# Mutating a nanobody against a lipocalin-family protein

The target was a lipocalin/cytosolic fatty-acid binding domain-containing protein from Clupeocephala.

Target sequence (possibly a single domain): MKMPRETIGFLMLLSVVHASVRPQKNFDLQKFAGRWYRVGLAYDSPGFVPYRSKLTISTGVVVPQETGNVNVTMWSLLSSGCKRKVYIYERTSVPGVFNYYSSRHRRMNDVTVVETNYNEYALVLKHRKLDKELSQVSLYGRTKKLRTDLMEKFRAYATALGFSKESILTPPSASKQNLKLSYEGVLITEVFKAVLDPFEF

Starting nanobody, numbered sequentially along the chain: EVQLVESGGGLVQPGGSLRLSCTASGMSGIPLRMGWYRQAPGNQRELAATITFNGRINYADSVKGRFTISRDKNTVYLQMNSLKPEDTAVYYCHLLVFPPGFGLEDYWGQGTQVTVSS

Here is the predicted structure of the unmutated complex.
Amino acid sequence: MKMPRETIGFLMLLSVVHASVRPQKNFDLQKFAGRWYRVGLAYDSPGFVPYRSKLTISTGVVVPQETGNVNVTMWSLLSSGCKRKVYIYERTSVPGVFNYYSSRHRRMNDVTVVETNYNEYALVLKHRKLDKELSQVSLYGRTKKLRTDLMEKFRAYATALGFSKESILTPPSASKQNLKLSYEGVLITEVFKAVLDPFEF
Amino acid sequence: EVQLVESGGGLVQPGGSLRLSCTASGMSGIPLRMGWYRQAPGNQRELAATITFNGRINYADSVKGRFTISRDKNTVYLQMNSLKPEDTAVYYCHLLVFPPGFGLEDYWGQGTQVTVSS
């Protein structure tokens, strides 16, 4: 099967990014499996700005497949109930690095588990090239609340990468937010999508 | 041990140019941000320019349009054009690293003198 020219260029840029970002040493997918809560997000895409105040803690379950690929089911709790989406992250030759295709952007995304102690936290980087080197950093916890020092280390890491204070978000752990039908020209459906997968915006 | 090897300083006339370089080695983690800070005699060390591994650049207002920072792997370069006497300072390479254990560590070079005088 012949790859499109855009896909080839994307793979070459991914190689350069991998040289500057390392995954968790000796990444163990079986230890990484199970439930995680996204408790922190650093993301400054202009498309995401209208949704910053709508962000809630979302949860997902990582289910390894025999192929080494990962099935990730994500949920967000909204006033209208839970919304969910399933992602398939494909393994790469580098343990702790995955990719998936965004149909919305027609681009491959890298997902790197930068650091995890498996039983408490994980720091995850998403990157999409060919779109101004767009990056998103997320902090995951095995619980909805993490120690203050981990939250502060996340903010320091995101700040060191150049994210502004306004783009570093740590939503409340127990908030049940009621979403209005319309938000200043933003459809309720788009709000659901942005909360589940901010990197698509 | 982390090593920062700086070069490129010197004496130049006003309006001249210099190019600084700094190569980082011996890190246990990945460089997150590299750059240059400067300190004139009697003054506090201040930002000149930084660049992150994802290409985000920050310049002090006093050098915008005259200085250009770039990075190739673990080496950072500062091209300094249209130099003025007030650019006279010791220029320090600064490295911010993400070592294992969710840490952030920073390192400073020994400094290179830049002197702009007629």

All structures and binding effects described here were computed, and none was measured.

## Step 1: F102→P

F102→P, in the binder's CDR3, was predicted to diminish binding. F102 had made a backbone hydrogen bond to target E115 and packed against target Y121, L123, L139, L150, K153 and F154. The variant could not be placed reliably, perhaps because proline is too small to cover that largely hydrophobic patch and lacks a backbone NH.

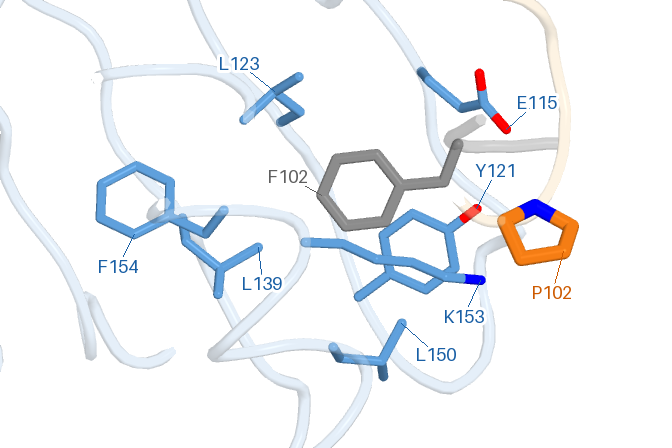
F102→P near target E115, Y121, L123 and F154, with the old side chain gray, the new one orange and target residues blue. These views use one predicted model apiece and draw its polar contacts as dashes; the discussion ignores those that don't recur across predictions.

## Step 2: G101→N

The neighboring mutation G101→N was also predicted to diminish binding. The glycine's backbone had hydrogen-bonded to target E115, which lies in a strand, and with asparagine the binding mode became uncertain. The loop may have needed glycine's small size or its unusual backbone freedom.

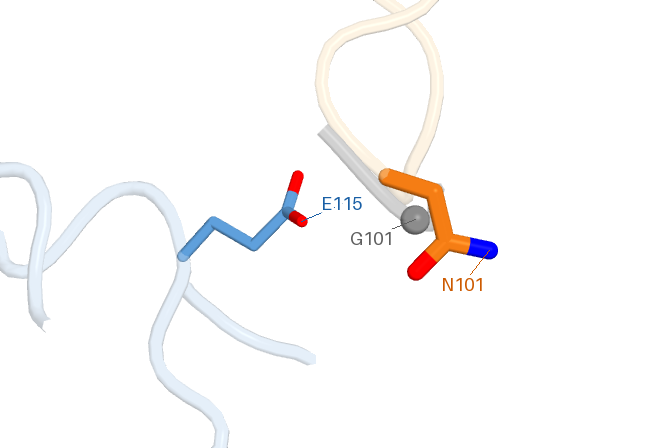
G101→N beside target E115.

## Step 3: I30→T

I30→T, in CDR1, was predicted to boost binding and became the best design so far. Isoleucine had packed against target R22, whereas threonine only grazed target S20 and R22. A smaller, polar side chain may suit this polar stretch, although the contacts alone did not explain the gain.

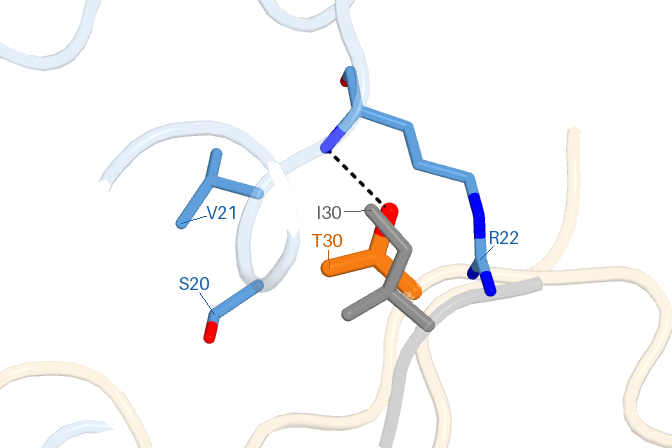
I30→T alongside target S20, V21 and R22.

## Step 4: L104→F

For L104→F, in CDR3, the prediction was sharply diminished binding. Leucine had rested on A156 in a target helix, and the phenylalanine variant found no dependable position on the target. The loop, as it then stood, may have been unable to accommodate the ring.

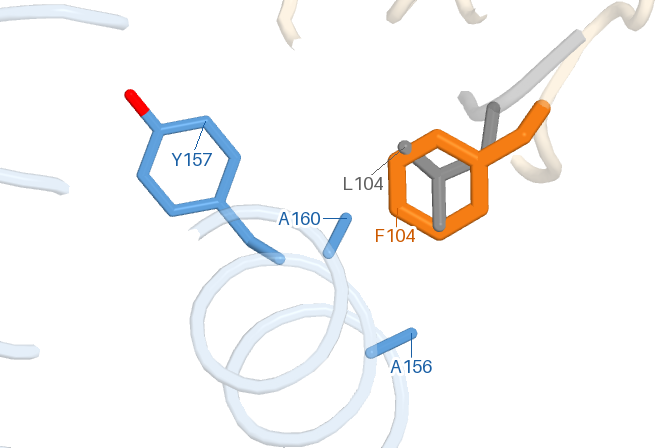
L104→F with target A156, Y157 and A160.

## Step 5: G101→L

G101→L was predicted to diminish binding greatly. The backbone hydrogen bond to target E115 gave way to an unresolved complex. Since a polar and a hydrophobic replacement had both fared poorly, the difficulty probably lay in having a side chain here at all.

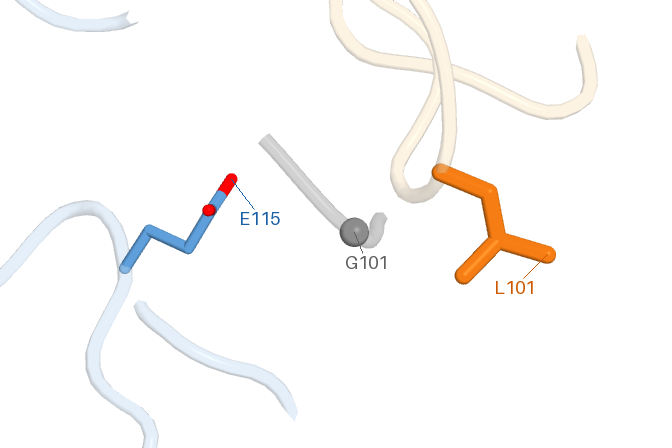
G101→L next to target E115.

## Step 6: R33→V

With R33→V, in CDR1, predicted binding was much diminished. The arginine had only brushed target T159 and A160, yet the valine variant had no well-defined binding mode. Such light contacts did not account for the loss, and R33 may instead have supported the binder's own loops.

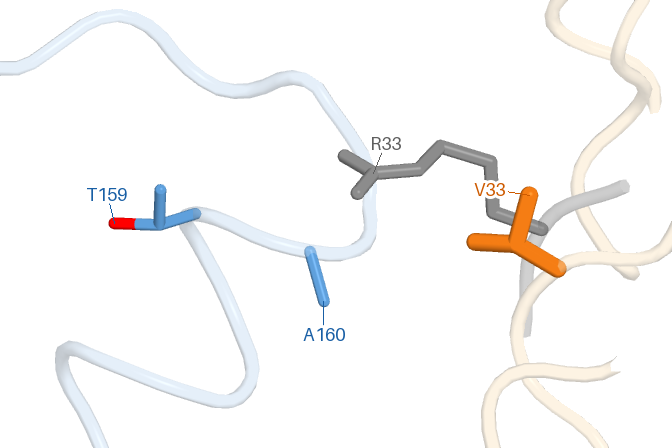
R33→V near target T159 and A160.

## Step 7: F102→L

F102→L was predicted to diminish binding severely. Phenylalanine had reached target E115, Y121, L123, L139, L150, K153 and F154, but the leucine variant could not be positioned with confidence. Leucine is hydrophobic and keeps a normal backbone, so the ring's size or flat shape probably mattered.

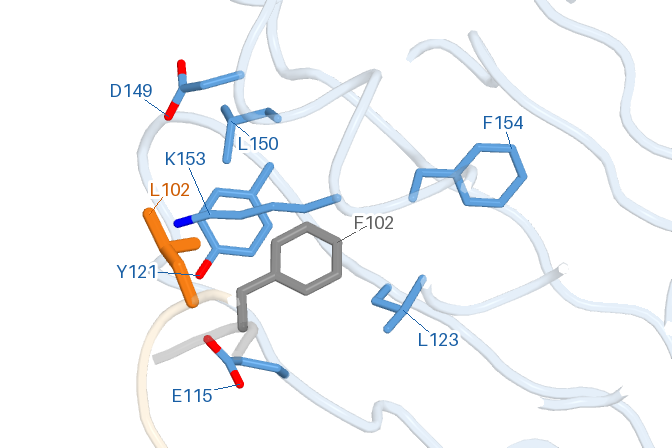
F102→L among target Y121, L123, L150, K153 and F154.

## Step 8: L104→S

L104→S was predicted to diminish binding. Serine gave up leucine's packing on target A156 and made no lasting contact of its own. Binder F98 picked up A156 but lost target V114 and L123, suggesting that a hydrophobic residue at binder position 104 helped keep CDR3 seated across both helix and strands.

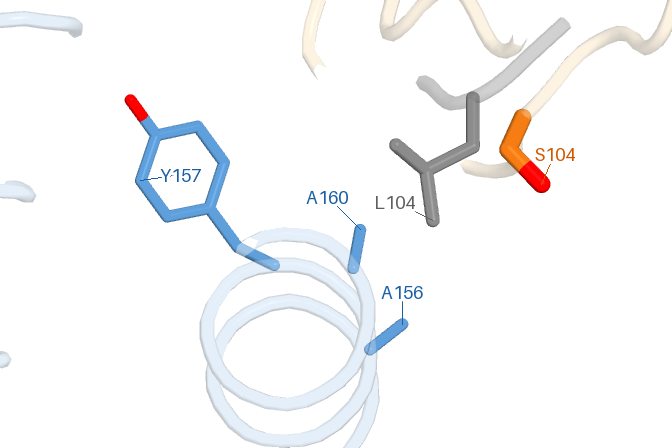
L104→S facing target A156, Y157 and A160.

## Step 9: P99→R + L104→F

Together, the CDR3 mutations P99→R + L104→F were predicted to boost binding, and both were carried forward. Binder F104 packed on target Y157 as well as A156, while R99, like the proline before it, was only marginally in contact with target E115. Elsewhere in the loop, P100 gained packing on target E115, F98 lost target L123, and F102 lost target Y121 and L123.

L104→F alone had been strongly unfavorable in the same background, so its effect depended on position 99. Replacing the rigid proline may have let the loop settle around the larger ring. P99→R was not tried alone, which left each mutation's share unknown.

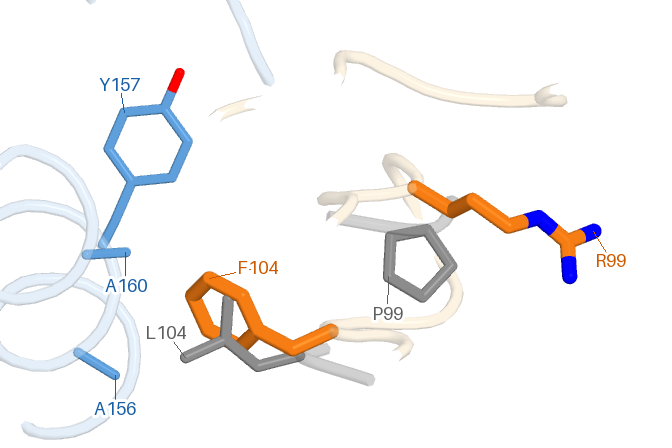
L104→F, from the P99→R + L104→F variant, with target A156, Y157 and A160.

## Step 10: P100→V

P100→V, in CDR3, was predicted to diminish binding substantially. Proline had packed against target E115, and no trustworthy arrangement emerged with valine. The two are similar in size, so proline's restraint on the backbone was probably what the loop missed.

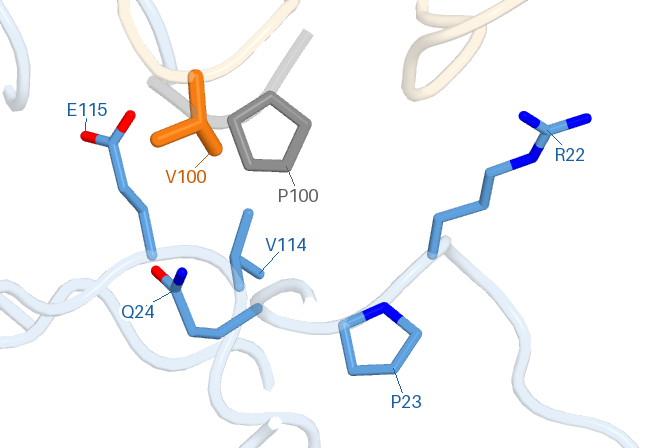
P100→V near target R22, P23, V114 and E115.

## Step 11: R56→L + P100→I

A steep drop in binding was predicted for R56→L + P100→I. In CDR2, R56 had formed a salt bridge with target D44, hydrogen-bonded to the backbone of target G162, and packed on G162 and F163. Leucine can supply neither polar interaction, and isoleucine removed the proline that lay on target E115. The variant's placement was uncertain, and either mutation could have been responsible.

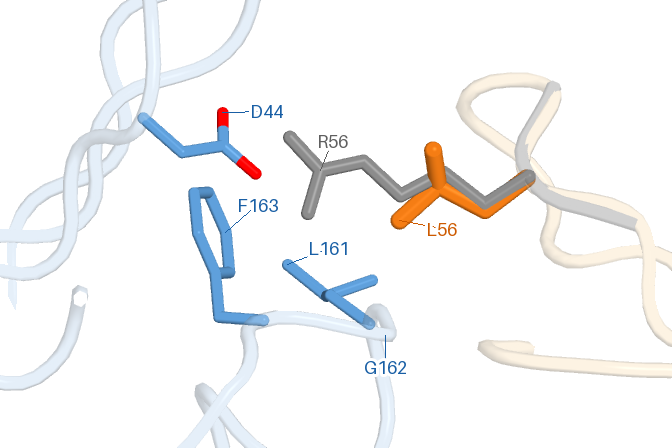
R56→L, from the R56→L + P100→I variant, with target D44, G162 and F163.

## Step 12: G101→S

G101→S was predicted to diminish binding markedly. Where glycine had held a backbone hydrogen bond to target E115, even this small side chain left the complex poorly defined. That strengthened the inference that the loop required glycine itself.

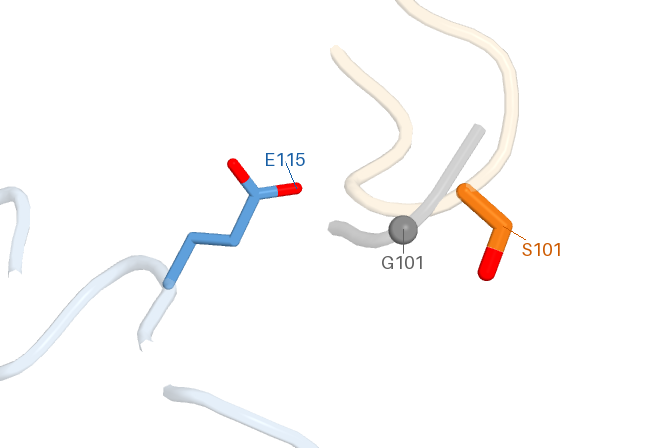
G101→S close to target E115.

## Step 13: R56→Y

Binding was predicted to be greatly diminished by R56→Y, and the variant could not be located reliably on the target. Tyrosine could in principle pack against target G162 and F163, but it cannot reproduce arginine's salt bridge with target D44. This single mutation pointed to the value of a long, positively charged side chain.

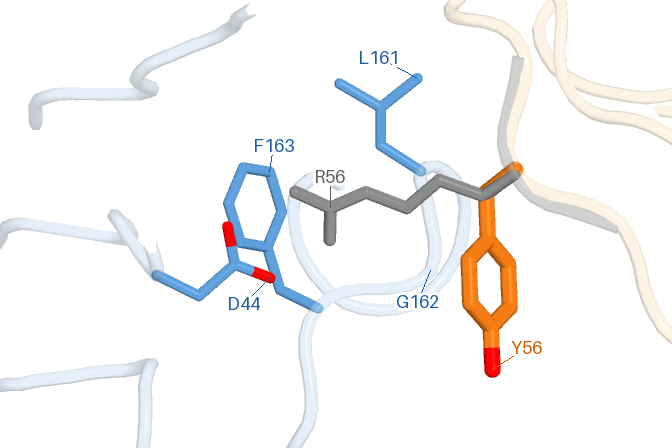
R56→Y beside target D44, G162 and F163.

## Step 14: G29→Y + P100→V

The pair G29→Y + P100→V was predicted to diminish binding heavily. In CDR1, Y29 packed on target V21, R22 and P23, where glycine had only skimmed R22, and binder F104 gained target A160. However, V100 kept little of proline's contact with target E115. Binder S28 and T30 also lost the hydrogen bonds to target R22 that they had acquired by this stage, and T30 lost its packing on target V21.

Unlike P100→V alone, the pair could be placed on the target, but tyrosine's added packing evidently did not make up for the losses.

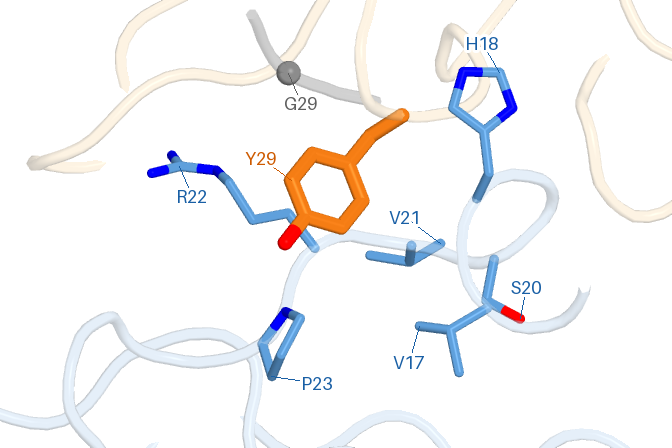
G29→Y, from the G29→Y + P100→V variant, with target V21, R22 and P23.

## Step 15: F98→L

F98→L, in CDR3, was predicted to diminish binding by a wide margin. Phenylalanine had linked target strand residues V114 and E115 with helical Y157. The leucine variant lacked a credible binding mode, plausibly because the smaller side chain could not span that gap.

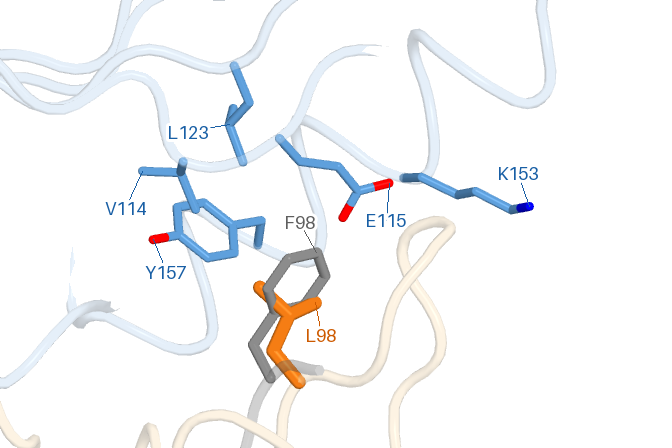
F98→L amid target V114, E115, K153 and Y157.

## Step 16: F53→L

In CDR2, F53→L was predicted to boost binding and joined the best design so far. Phenylalanine had packed on target S20, V21, L125 and L161, whereas leucine made only glancing contact with S20, V21 and L161. Meanwhile, binder T52 and N54 gained hydrogen bonds to the backbone of target L161, and binder L32 gained packing on target A160. Removing bulk may have let the loops sit closer to the end of the helix.

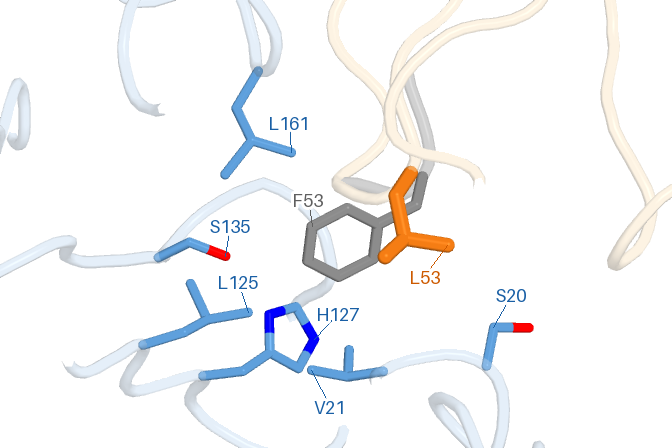
F53→L near target S20, V21, L125 and L161.

## Step 17: L32→Y

L32→Y, in CDR1, brought a large predicted loss of binding. Leucine had fitted against target Y157, A160 and L161, a mostly hydrophobic helix face. With tyrosine the complex was no longer well determined, perhaps because its longer ring and polar hydroxyl did not fit there.

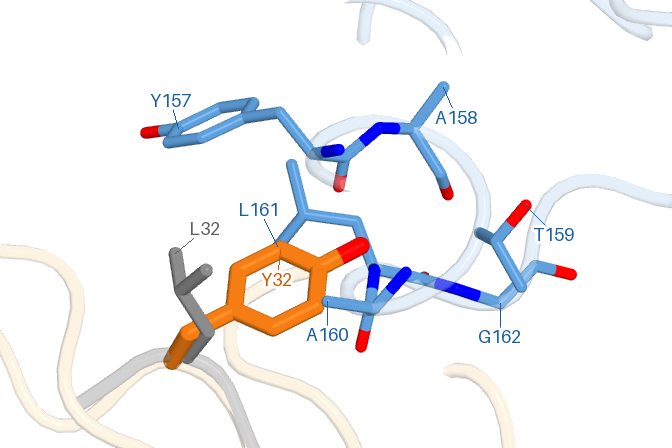
L32→Y against target Y157, A160 and L161.

## Step 18: N54→L

N54→L, in CDR2, was predicted to boost binding and was kept. Leucine retained asparagine's packing on target S135 and L161 and extended it to target F163, while giving up the hydrogen bond to the L161 backbone. The added hydrophobic contact apparently outweighed that bond, and binder T52 still provided one to the same residue.

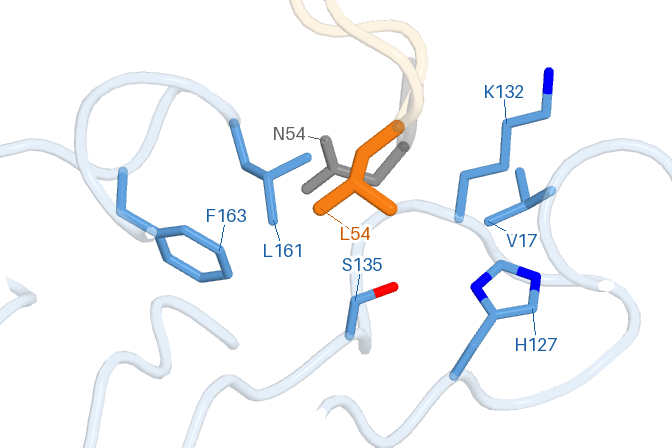
N54→L with target S135, L161 and F163.

## The best design and the target's preferences

The best design overall carried I30→T + F53→L + N54→L + P99→R + L104→F. It was predicted to bind far better than the starting nanobody, and its interface was modelled with confidence.

Final sequence: EVQLVESGGGLVQPGGSLRLSCTASGMSGTPLRMGWYRQAPGNQRELAATITLLGRINYADSVKGRFTISRDKNTVYLQMNSLKPEDTAVYYCHLLVFRPGFGFEDYWGQGTQVTVSS

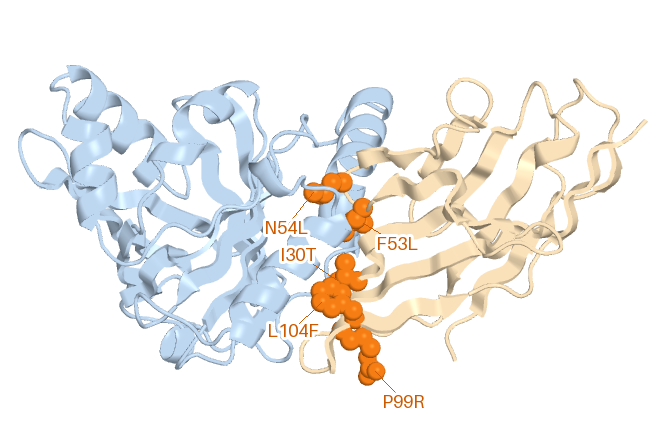
The final complex, with the target pale blue, the binder pale orange and the side chains that differ from the start as orange spheres.

The predictions favored hydrophobic cover for the target helix around A156, Y157, A160 and L161, supplied by binder L32, L54, L96, F98 and F104. Size had to match each position. Leucine was preferred to tyrosine at binder position 32 and to phenylalanine at 53, while position 98 favored its aromatic ring. Phenylalanine at 104 was favorable only in the company of P99→R.

Polar contacts surrounded this patch. Binder R56 paired with target D44, and binder T52 hydrogen-bonded to the backbone of target L161. Binder M27, through its backbone, and the small, polar T30 both hydrogen-bonded to target R22. At target E115, the predictions favored proline at binder position 100 for packing and glycine at 101 for a backbone hydrogen bond.

The changes to avoid, according to the predictions, were adding a side chain at binder position 101, replacing P100, removing the charge at 56, and shrinking F98 or residue 104. The predictions also favored keeping binder R33 and F102, although R33 made only light contact and F102 was no longer among the main contacts of the final interface.